# Recognizing aromatic strands and polar loops on a DUF1905 protein

A site that places aromatic side chains beside open loops poses a double chemical problem. A binder has to cover the rings with a complementary nonpolar surface, and it has to compensate any backbone groups and charges that it shields from water. Here the target is a DUF1905 domain-containing protein from Caulobacteraceae, and the binder is a helical minibinder of 90 residues.

Target sequence: MRYDFEAEIWRSSGASGWFFATLPIEVAEGLRALHGPRAGFGSLRVRAHLAGVNWDTSVFPDARSGSFLLPLKAQVRERTGVTAGDRAAIRIDLAI

Starting binder sequence: DKDLEAELFKRLKKYFSEDEAKFYNDLGRMLYDNLGRKITKKDVREYANAMAKAQGAGKKEREEFLEKMLLVAELANEAVEEVKKKRGLR

Structure prediction before any mutation:
Amino acid sequence: MRYDFEAEIWRSSGASGWFFATLPIEVAEGLRALHGPRAGFGSLRVRAHLAGVNWDTSVFPDARSGSFLLPLKAQVRERTGVTAGDRAAIRIDLAI
Amino acid sequence: DKDLEAELFKRLKKYFSEDEAKFYNDLGRMLYDNLGRKITKKDVREYANAMAKAQGAGKKEREEFLEKMLLVAELANEAVEEVKKKRGLR
């Protein structure tokens, strides 16, 4: 299953300084309908695409937004030039 | 659950700055909500490994995150029990 969307990139607070994109709620609704949690913390393995870069990662549930967070690791940000405050066109593909 | 959010936040502030406590409050509650049961050390190791890997963290950063999340999970389990006690639940 493939989802294409736009999302704002943001940086978490605290010492970690992690970068994320929050999936739009309609995408999150689709993910939950397809892969509702049965056990564990409910993360889902995905293949992500942003600005010509593909990488394997996971999306993580986020109770605060009611959606999922897509981590944007440093290697991806360095190759694409994206940073916090940018809006990006993102695609995710579920492996299963 | 506002009660769990408040109780966990209070406990986290003893160990973390306000900003970090907000961040870890969300993570701890997310783990509990997704599990629907007491959070174990194994649960935390699986979560910390998956998240740290997704962030591209080095070995030392992964170990530091794991240590923090183990504490967060303990505090979350304690907060859940306190909320249940206040509500008269078991």

All structures and effects come from computational prediction, with nothing measured in a laboratory. Each variant is compared with the template, the best design up to that point.

## Helices 2 and 3 across the aromatic face

Together, the binder mutations Asn34→Gln and Gln55→Met are predicted to impair binding severely. In the starting template, Asn34 on helix 2 touches target Phe41 and hydrogen-bonds to its backbone, while Gln55 on helix 3 rests against target Trp18 and Pro71. The variant has no reliable pose, and either mutation could be responsible.

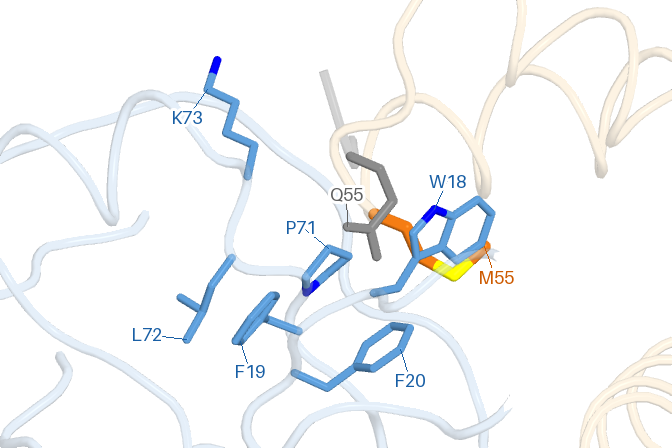
Gln55→Met overlaid on the template's pose near target Trp18, Phe19 and Pro71, with the old side chain gray, the new one orange and target residues blue. The close-ups each come from a single predicted structure, whose polar contacts are dashed; the description keeps to bonds found in a majority of the models.

Asp33→Pro with Met51→Phe leaves predicted binding essentially unchanged, and the template stays. Asp33 only grazes target Ala63, and proline makes no lasting contact. Phe51 meets the same target rings as methionine (Trp18, Phe20 and Phe60), while binder Phe23 gains contacts with target Gly14, Ala15 and Phe20. The aromatic cluster appears to accept another large hydrophobic partner.

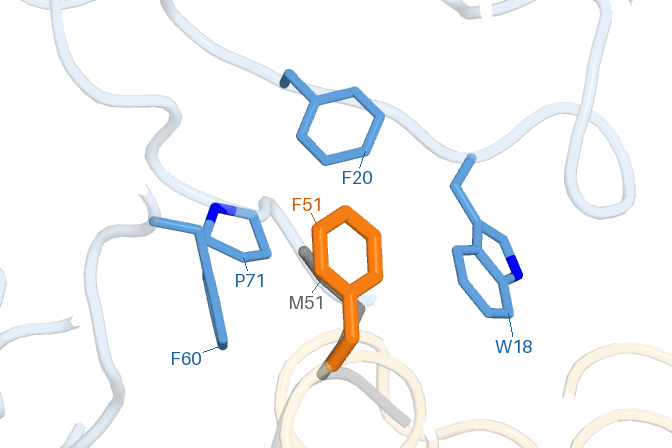
Met51→Phe among target Trp18, Phe20, Phe60 and Pro71.

For Asp43→Thr with Gln55→Arg, the predicted effect is strongly negative. Binder Asp43 has no steady contact, so suspicion falls on the arginine, which would bring a charge against target Trp18 and Pro71. No dependable pose is available to confirm this.

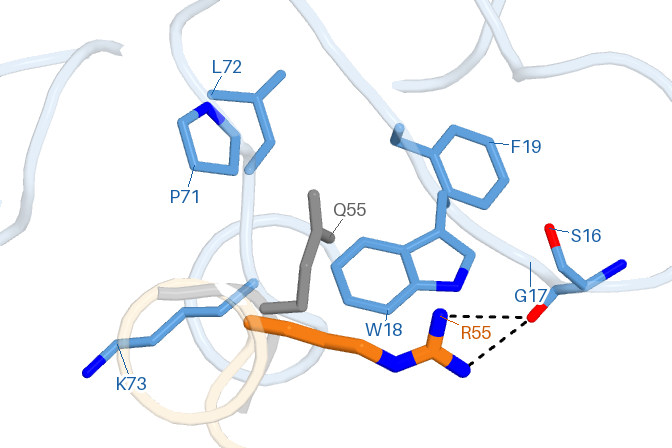
Gln55→Arg near target Trp18, Pro71 and Lys73.

Phe23→Leu and Met30→Ile, both on helix 2, are predicted to diminish binding greatly. The template sets Phe23 against target Ser12 and Trp18, and Met30 against target Pro61. Both replacements remain hydrophobic, yet the binder's placement becomes uncertain, suggesting that shape matters at one or both positions.

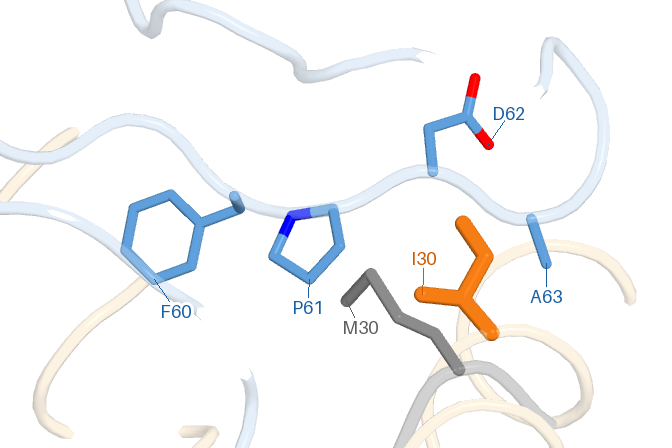
Met30→Ile beside target Phe60, Pro61, Asp62 and Ala63.

Combining Asp26→Ser with Gln55→Glu is predicted to impair binding. Binder Asp26 touches target Arg64 but lies near the like charge of target Asp62. Serine would remove that repulsion, whereas glutamate might pay for burying a charge beside target Trp18. The pose is unresolved, and the two effects cannot be separated.

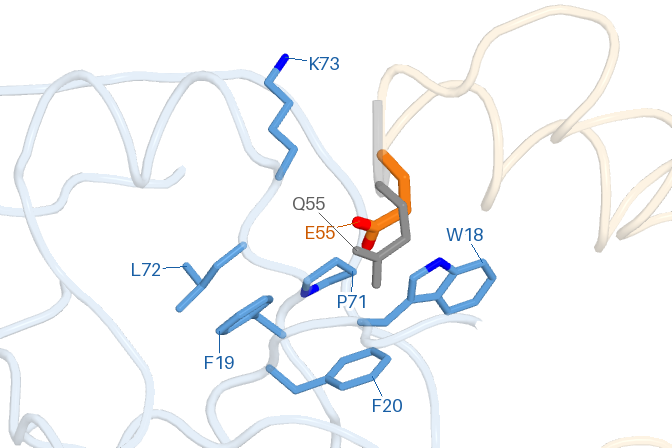
Gln55→Glu overlaid on the template's pose near target Trp18, Phe19 and Pro71.

Met51→Val with Ala54→Thr has a large negative predicted effect. Valine probably falls short of the target rings that methionine reaches, and threonine adds a branched, polar group where alanine fits against target Phe60 and Pro71. Both explanations rest on the template, since the variant cannot be placed reliably.

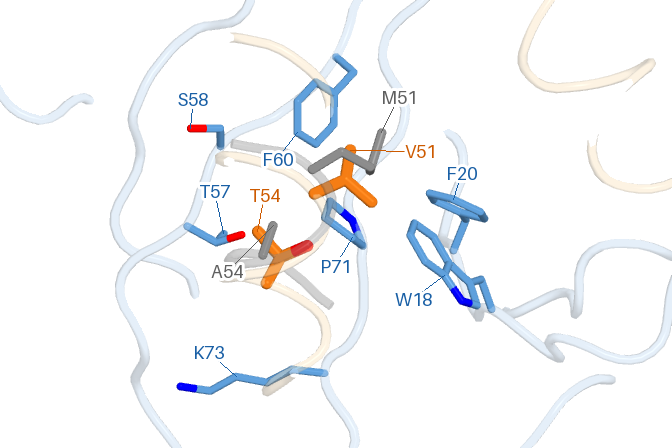
Met51→Val and Ala54→Thr with target Trp18, Phe20, Phe60 and Pro71.

The pair Asp33→Val and Ala54→Trp is predicted to impair binding heavily, and no convincing complex forms in the model. Because binder position 33 is peripheral, the likelier cause is an indole crowding the space beside target Phe60 and Pro71.

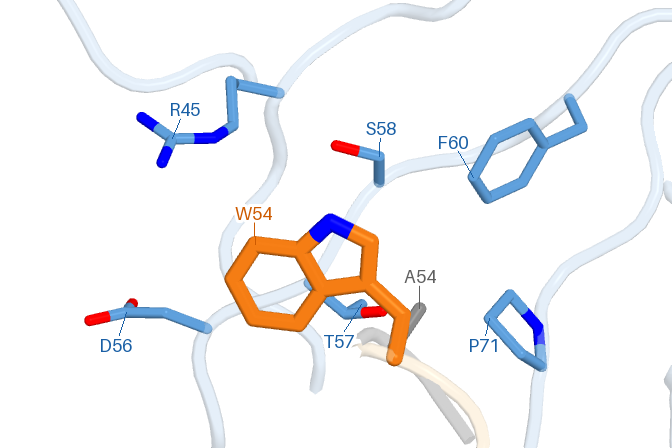
Ala54→Trp near target Thr57, Phe60 and Pro71.

With Phe23→Asn and Glu46→Phe, predicted binding diminishes sharply and the pose becomes doubtful. Binder Glu46 only brushes target Phe41. A ring there apparently cannot make up for removing the one that lies on target Ser12 and Trp18, although it may also do harm of its own.

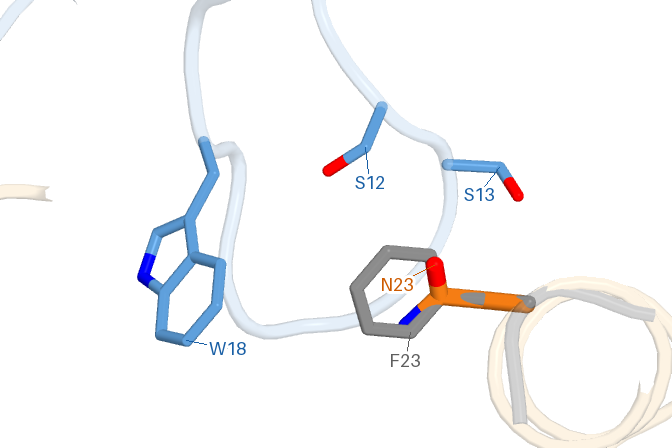
Phe23→Asn overlaid on the template's pose beside target Ser12, Ser13 and Trp18.

## Helix 2 and the target segments around Phe41 and Pro61

Met30→Tyr alone is predicted to improve binding, and this variant becomes the template. Tyrosine keeps the contact with target Pro61 and also reaches target Phe41, plausibly because its broad ring can span both. Nearby, binder Phe23 gains contacts with target Gly14 and Phe20, and binder Tyr24 also meets Gly14.

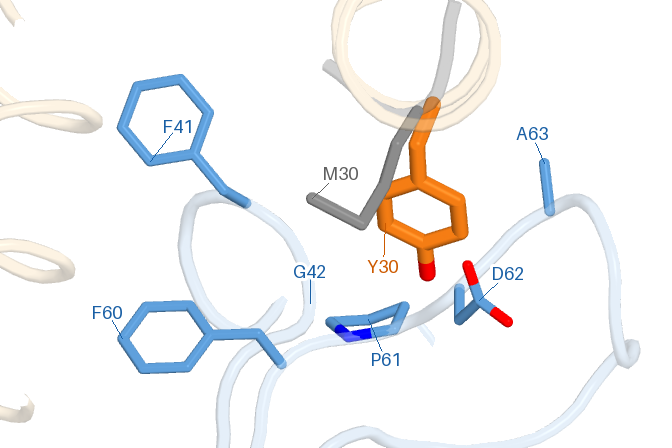
Met30→Tyr with target Phe41, Phe60 and Pro61.

The predicted effect of Asn34→Gln by itself is strongly negative. Glutamine still touches target Phe41 but loses the backbone hydrogen bond, as though the extra methylene carries its amide out of register. Binder Phe23 also leaves target Phe20, and binder Tyr24 leaves target Gly14. This mutation may therefore suffice to explain the first variant's result.

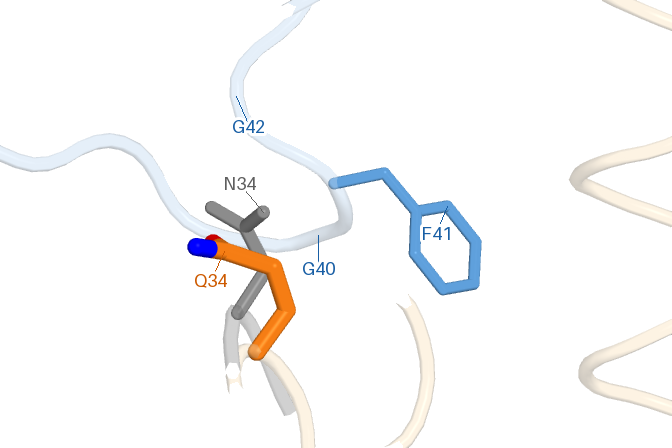
Asn34→Gln beside target Gly40, Phe41 and Gly42.

Asp26→Asn with Tyr30→Ser is predicted to boost binding greatly, and both mutations enter the template. Asp26 forms a salt bridge with target Arg64 in the outgoing template, but sits close to target Asp62. Neutral Asn26 gives up the bridge and hydrogen-bonds to Asp62 and the Arg64 backbone. Ser30 exchanges tyrosine's packing for hydrogen bonds to the backbone of target Pro61 and Ala63.

The surroundings adjust too. Target Phe41 loses binder Leu35 and Asp43 but gains binder Ala50, binder Asn34 reaches target Pro61, and binder Glu61 hydrogen-bonds to target Ser16. Relief of repulsion and a closer polar fit probably contribute, though neither mutation can be credited alone.

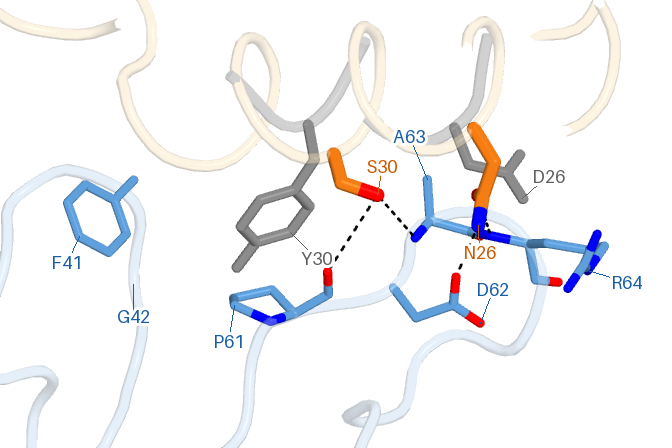
Asp26→Asn and Tyr30→Ser along target Pro61, Asp62, Ala63 and Arg64.

Ser30→Asn is predicted to diminish binding. Asparagine retains the backbone hydrogen bonds and adds packing against target Pro61, Asp62 and Ala63, while binder Asn26 gains a bond to the Ala63 backbone. These richer contacts do not explain the decline.

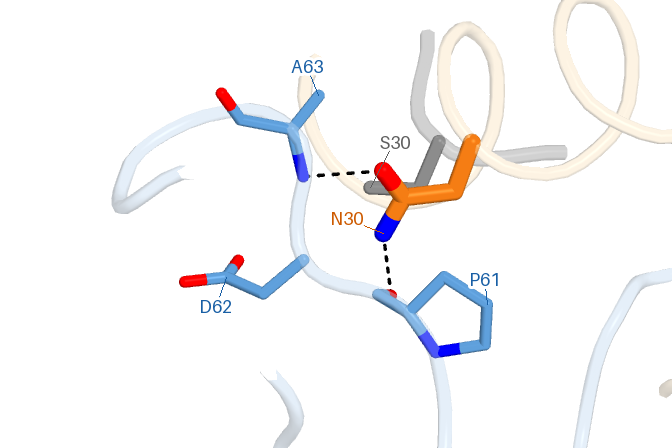
Ser30→Asn beside target Pro61, Asp62 and Ala63.

## The hydrophobic center and its rim

For Met51→Arg with Ala54→Leu, the predicted effect is severely negative. The binder adopts a different pose, in which Arg51 bonds to the backbone of target Pro61 instead of covering the aromatic cluster, and Leu54 has no stable partner. Burying a charge and enlarging a snugly fitted residue could each disfavor the original arrangement.

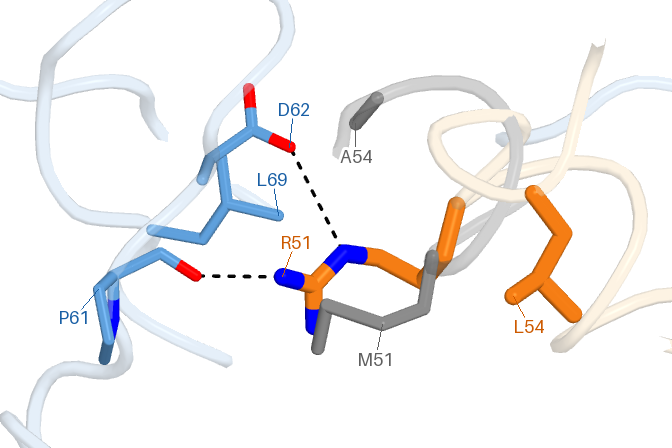
Met51→Arg and Ala54→Leu near target Pro61, Asp62 and Leu69, with the template overlaid on the new pose.

Ser30→Leu together with Tyr47→Ala is predicted to impair binding greatly, leaving no trustworthy pose. Leucine lacks serine's hydrogen-bonding hydroxyl, and alanine removes the ring that lies against target Phe41 and Phe60. Either loss could be decisive.

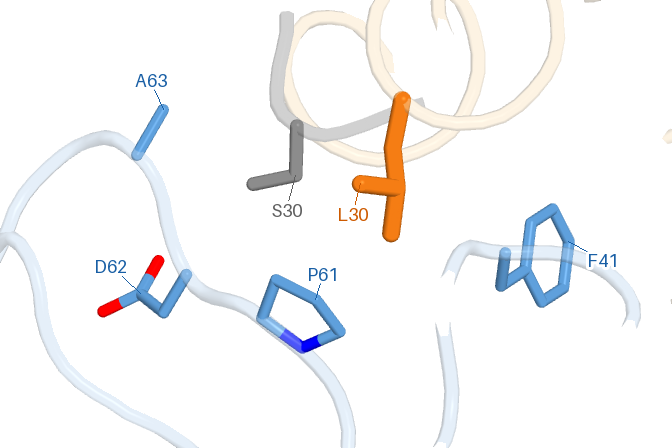
Ser30→Leu near target Phe41, Pro61 and Ala63.

Predicted binding diminishes steeply with Arg29→Lys and Ala57→Leu. In the template, Arg29 lies against target Ala63, and Ala57, in a binder loop, skims target Trp18. Neither replacement holds a contact. The pose shifts, and binder Phe23 and Tyr24 part from target Gly14, with Tyr24 also losing its hydrogen bond to the backbone of target Ala15.

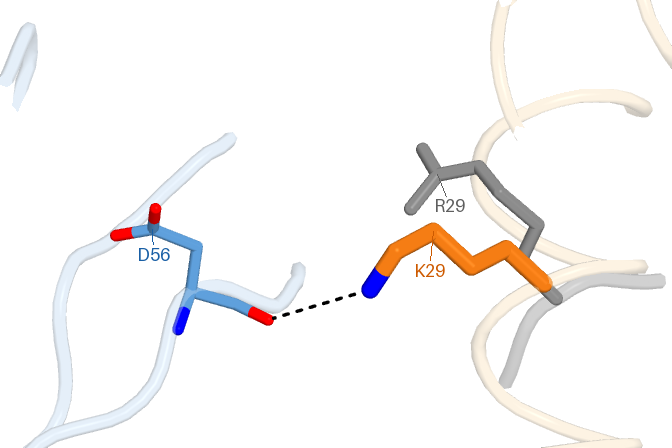
Arg29→Lys with target Asp56, the template overlaid on the new pose.

Asp19→Asn on helix 2 has a negative predicted effect. Both side chains make only glancing contact with target Ser13, so the contacts offer no clear reason, particularly as binder Phe23 gains target Ala15 and binder Asn26 bonds to the backbone of target Ala63.

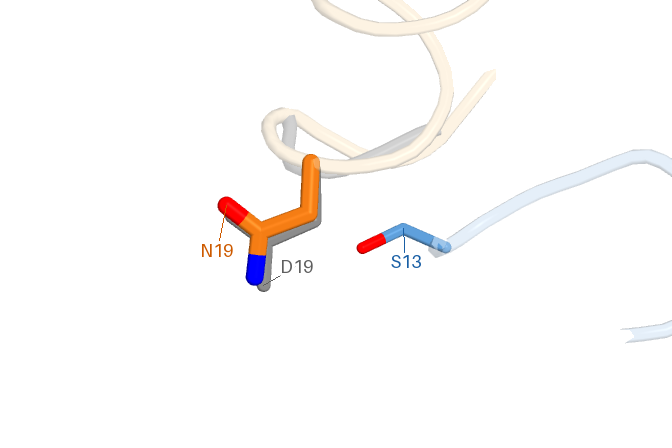
Asp19→Asn beside target Ser13.

On its own, Arg29→Leu is predicted to diminish binding sharply. The shorter leucine scarcely reaches target Ala63, against which arginine rests. Arginine's length or guanidinium group may matter, which would also fit the lysine variant, but so small a contact change hardly accounts for so large an effect.

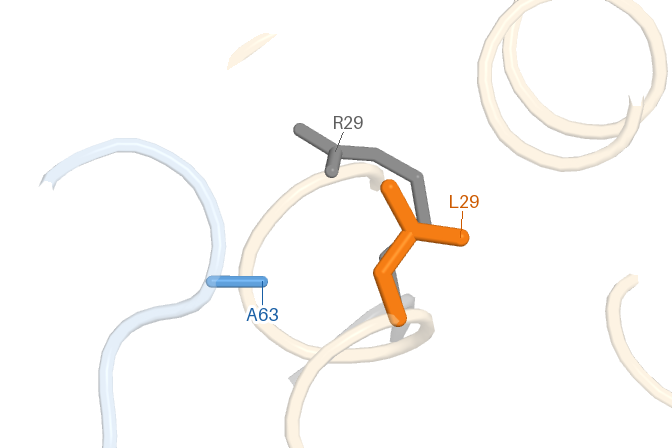
Arg29→Leu beside target Ala63.

Tyr47→Phe with Gly56→Trp is predicted to impair binding severely, and the binder's position is left undefined. Phenylalanine keeps a ring for target Phe41 and Phe60 but drops the hydroxyl. Gly56 lies just within reach of target Lys73, and tryptophan may distort its loop, although the pairing leaves the cause open.

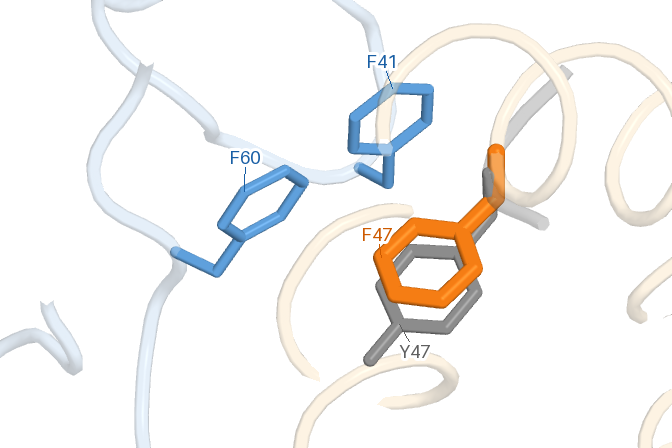
Tyr47→Phe overlaid on the template's pose with target Phe41 and Phe60.

## The assembled interface

The best design of the series carries Asp26→Asn and Met30→Ser relative to the start. It is predicted to bind far better, with a confidently modelled interface.

Final binder sequence: DKDLEAELFKRLKKYFSEDEAKFYNNLGRSLYDNLGRKITKKDVREYANAMAKAQGAGKKEREEFLEKMLLVAELANEAVEEVKKKRGLR

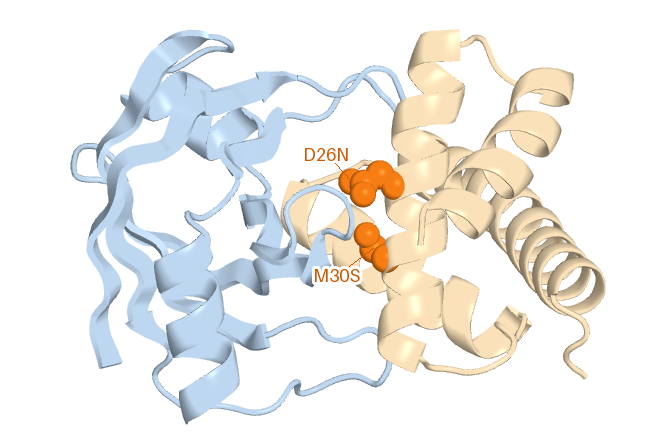
The whole final complex, with the target pale blue, the binder pale orange and the changed side chains, Asn26 and Ser30, as orange spheres.

Over the aromatic face, the predictions favor a large hydrophobic residue at binder position 51, methionine or phenylalanine, against target Trp18, Phe20 and Phe60. Around it they favor the binder's aromatic Phe23 and Tyr47, small Ala54 and neutral Gln55, which in the final model bonds to the backbone of target Phe19. These preferences come from paired mutations and are individually less certain. On helix 4, binder Glu61 and Phe65 also cover target Trp18, though no variant tests them.

Along the target's loops, the predictions favor short, neutral hydrogen-bonding side chains on helix 2: Asn26 together with Ser30 facing target Pro61 through Arg64, and asparagine rather than glutamine at position 34 beside target Phe41. They also favor keeping binder Arg29 and Asp19, despite their modest contacts. The changes to avoid, by the same predictions, are new charges against the aromatic cluster, bulk at binder position 54 or in the loop after it, and longer replacements for Ser30 or Asn34.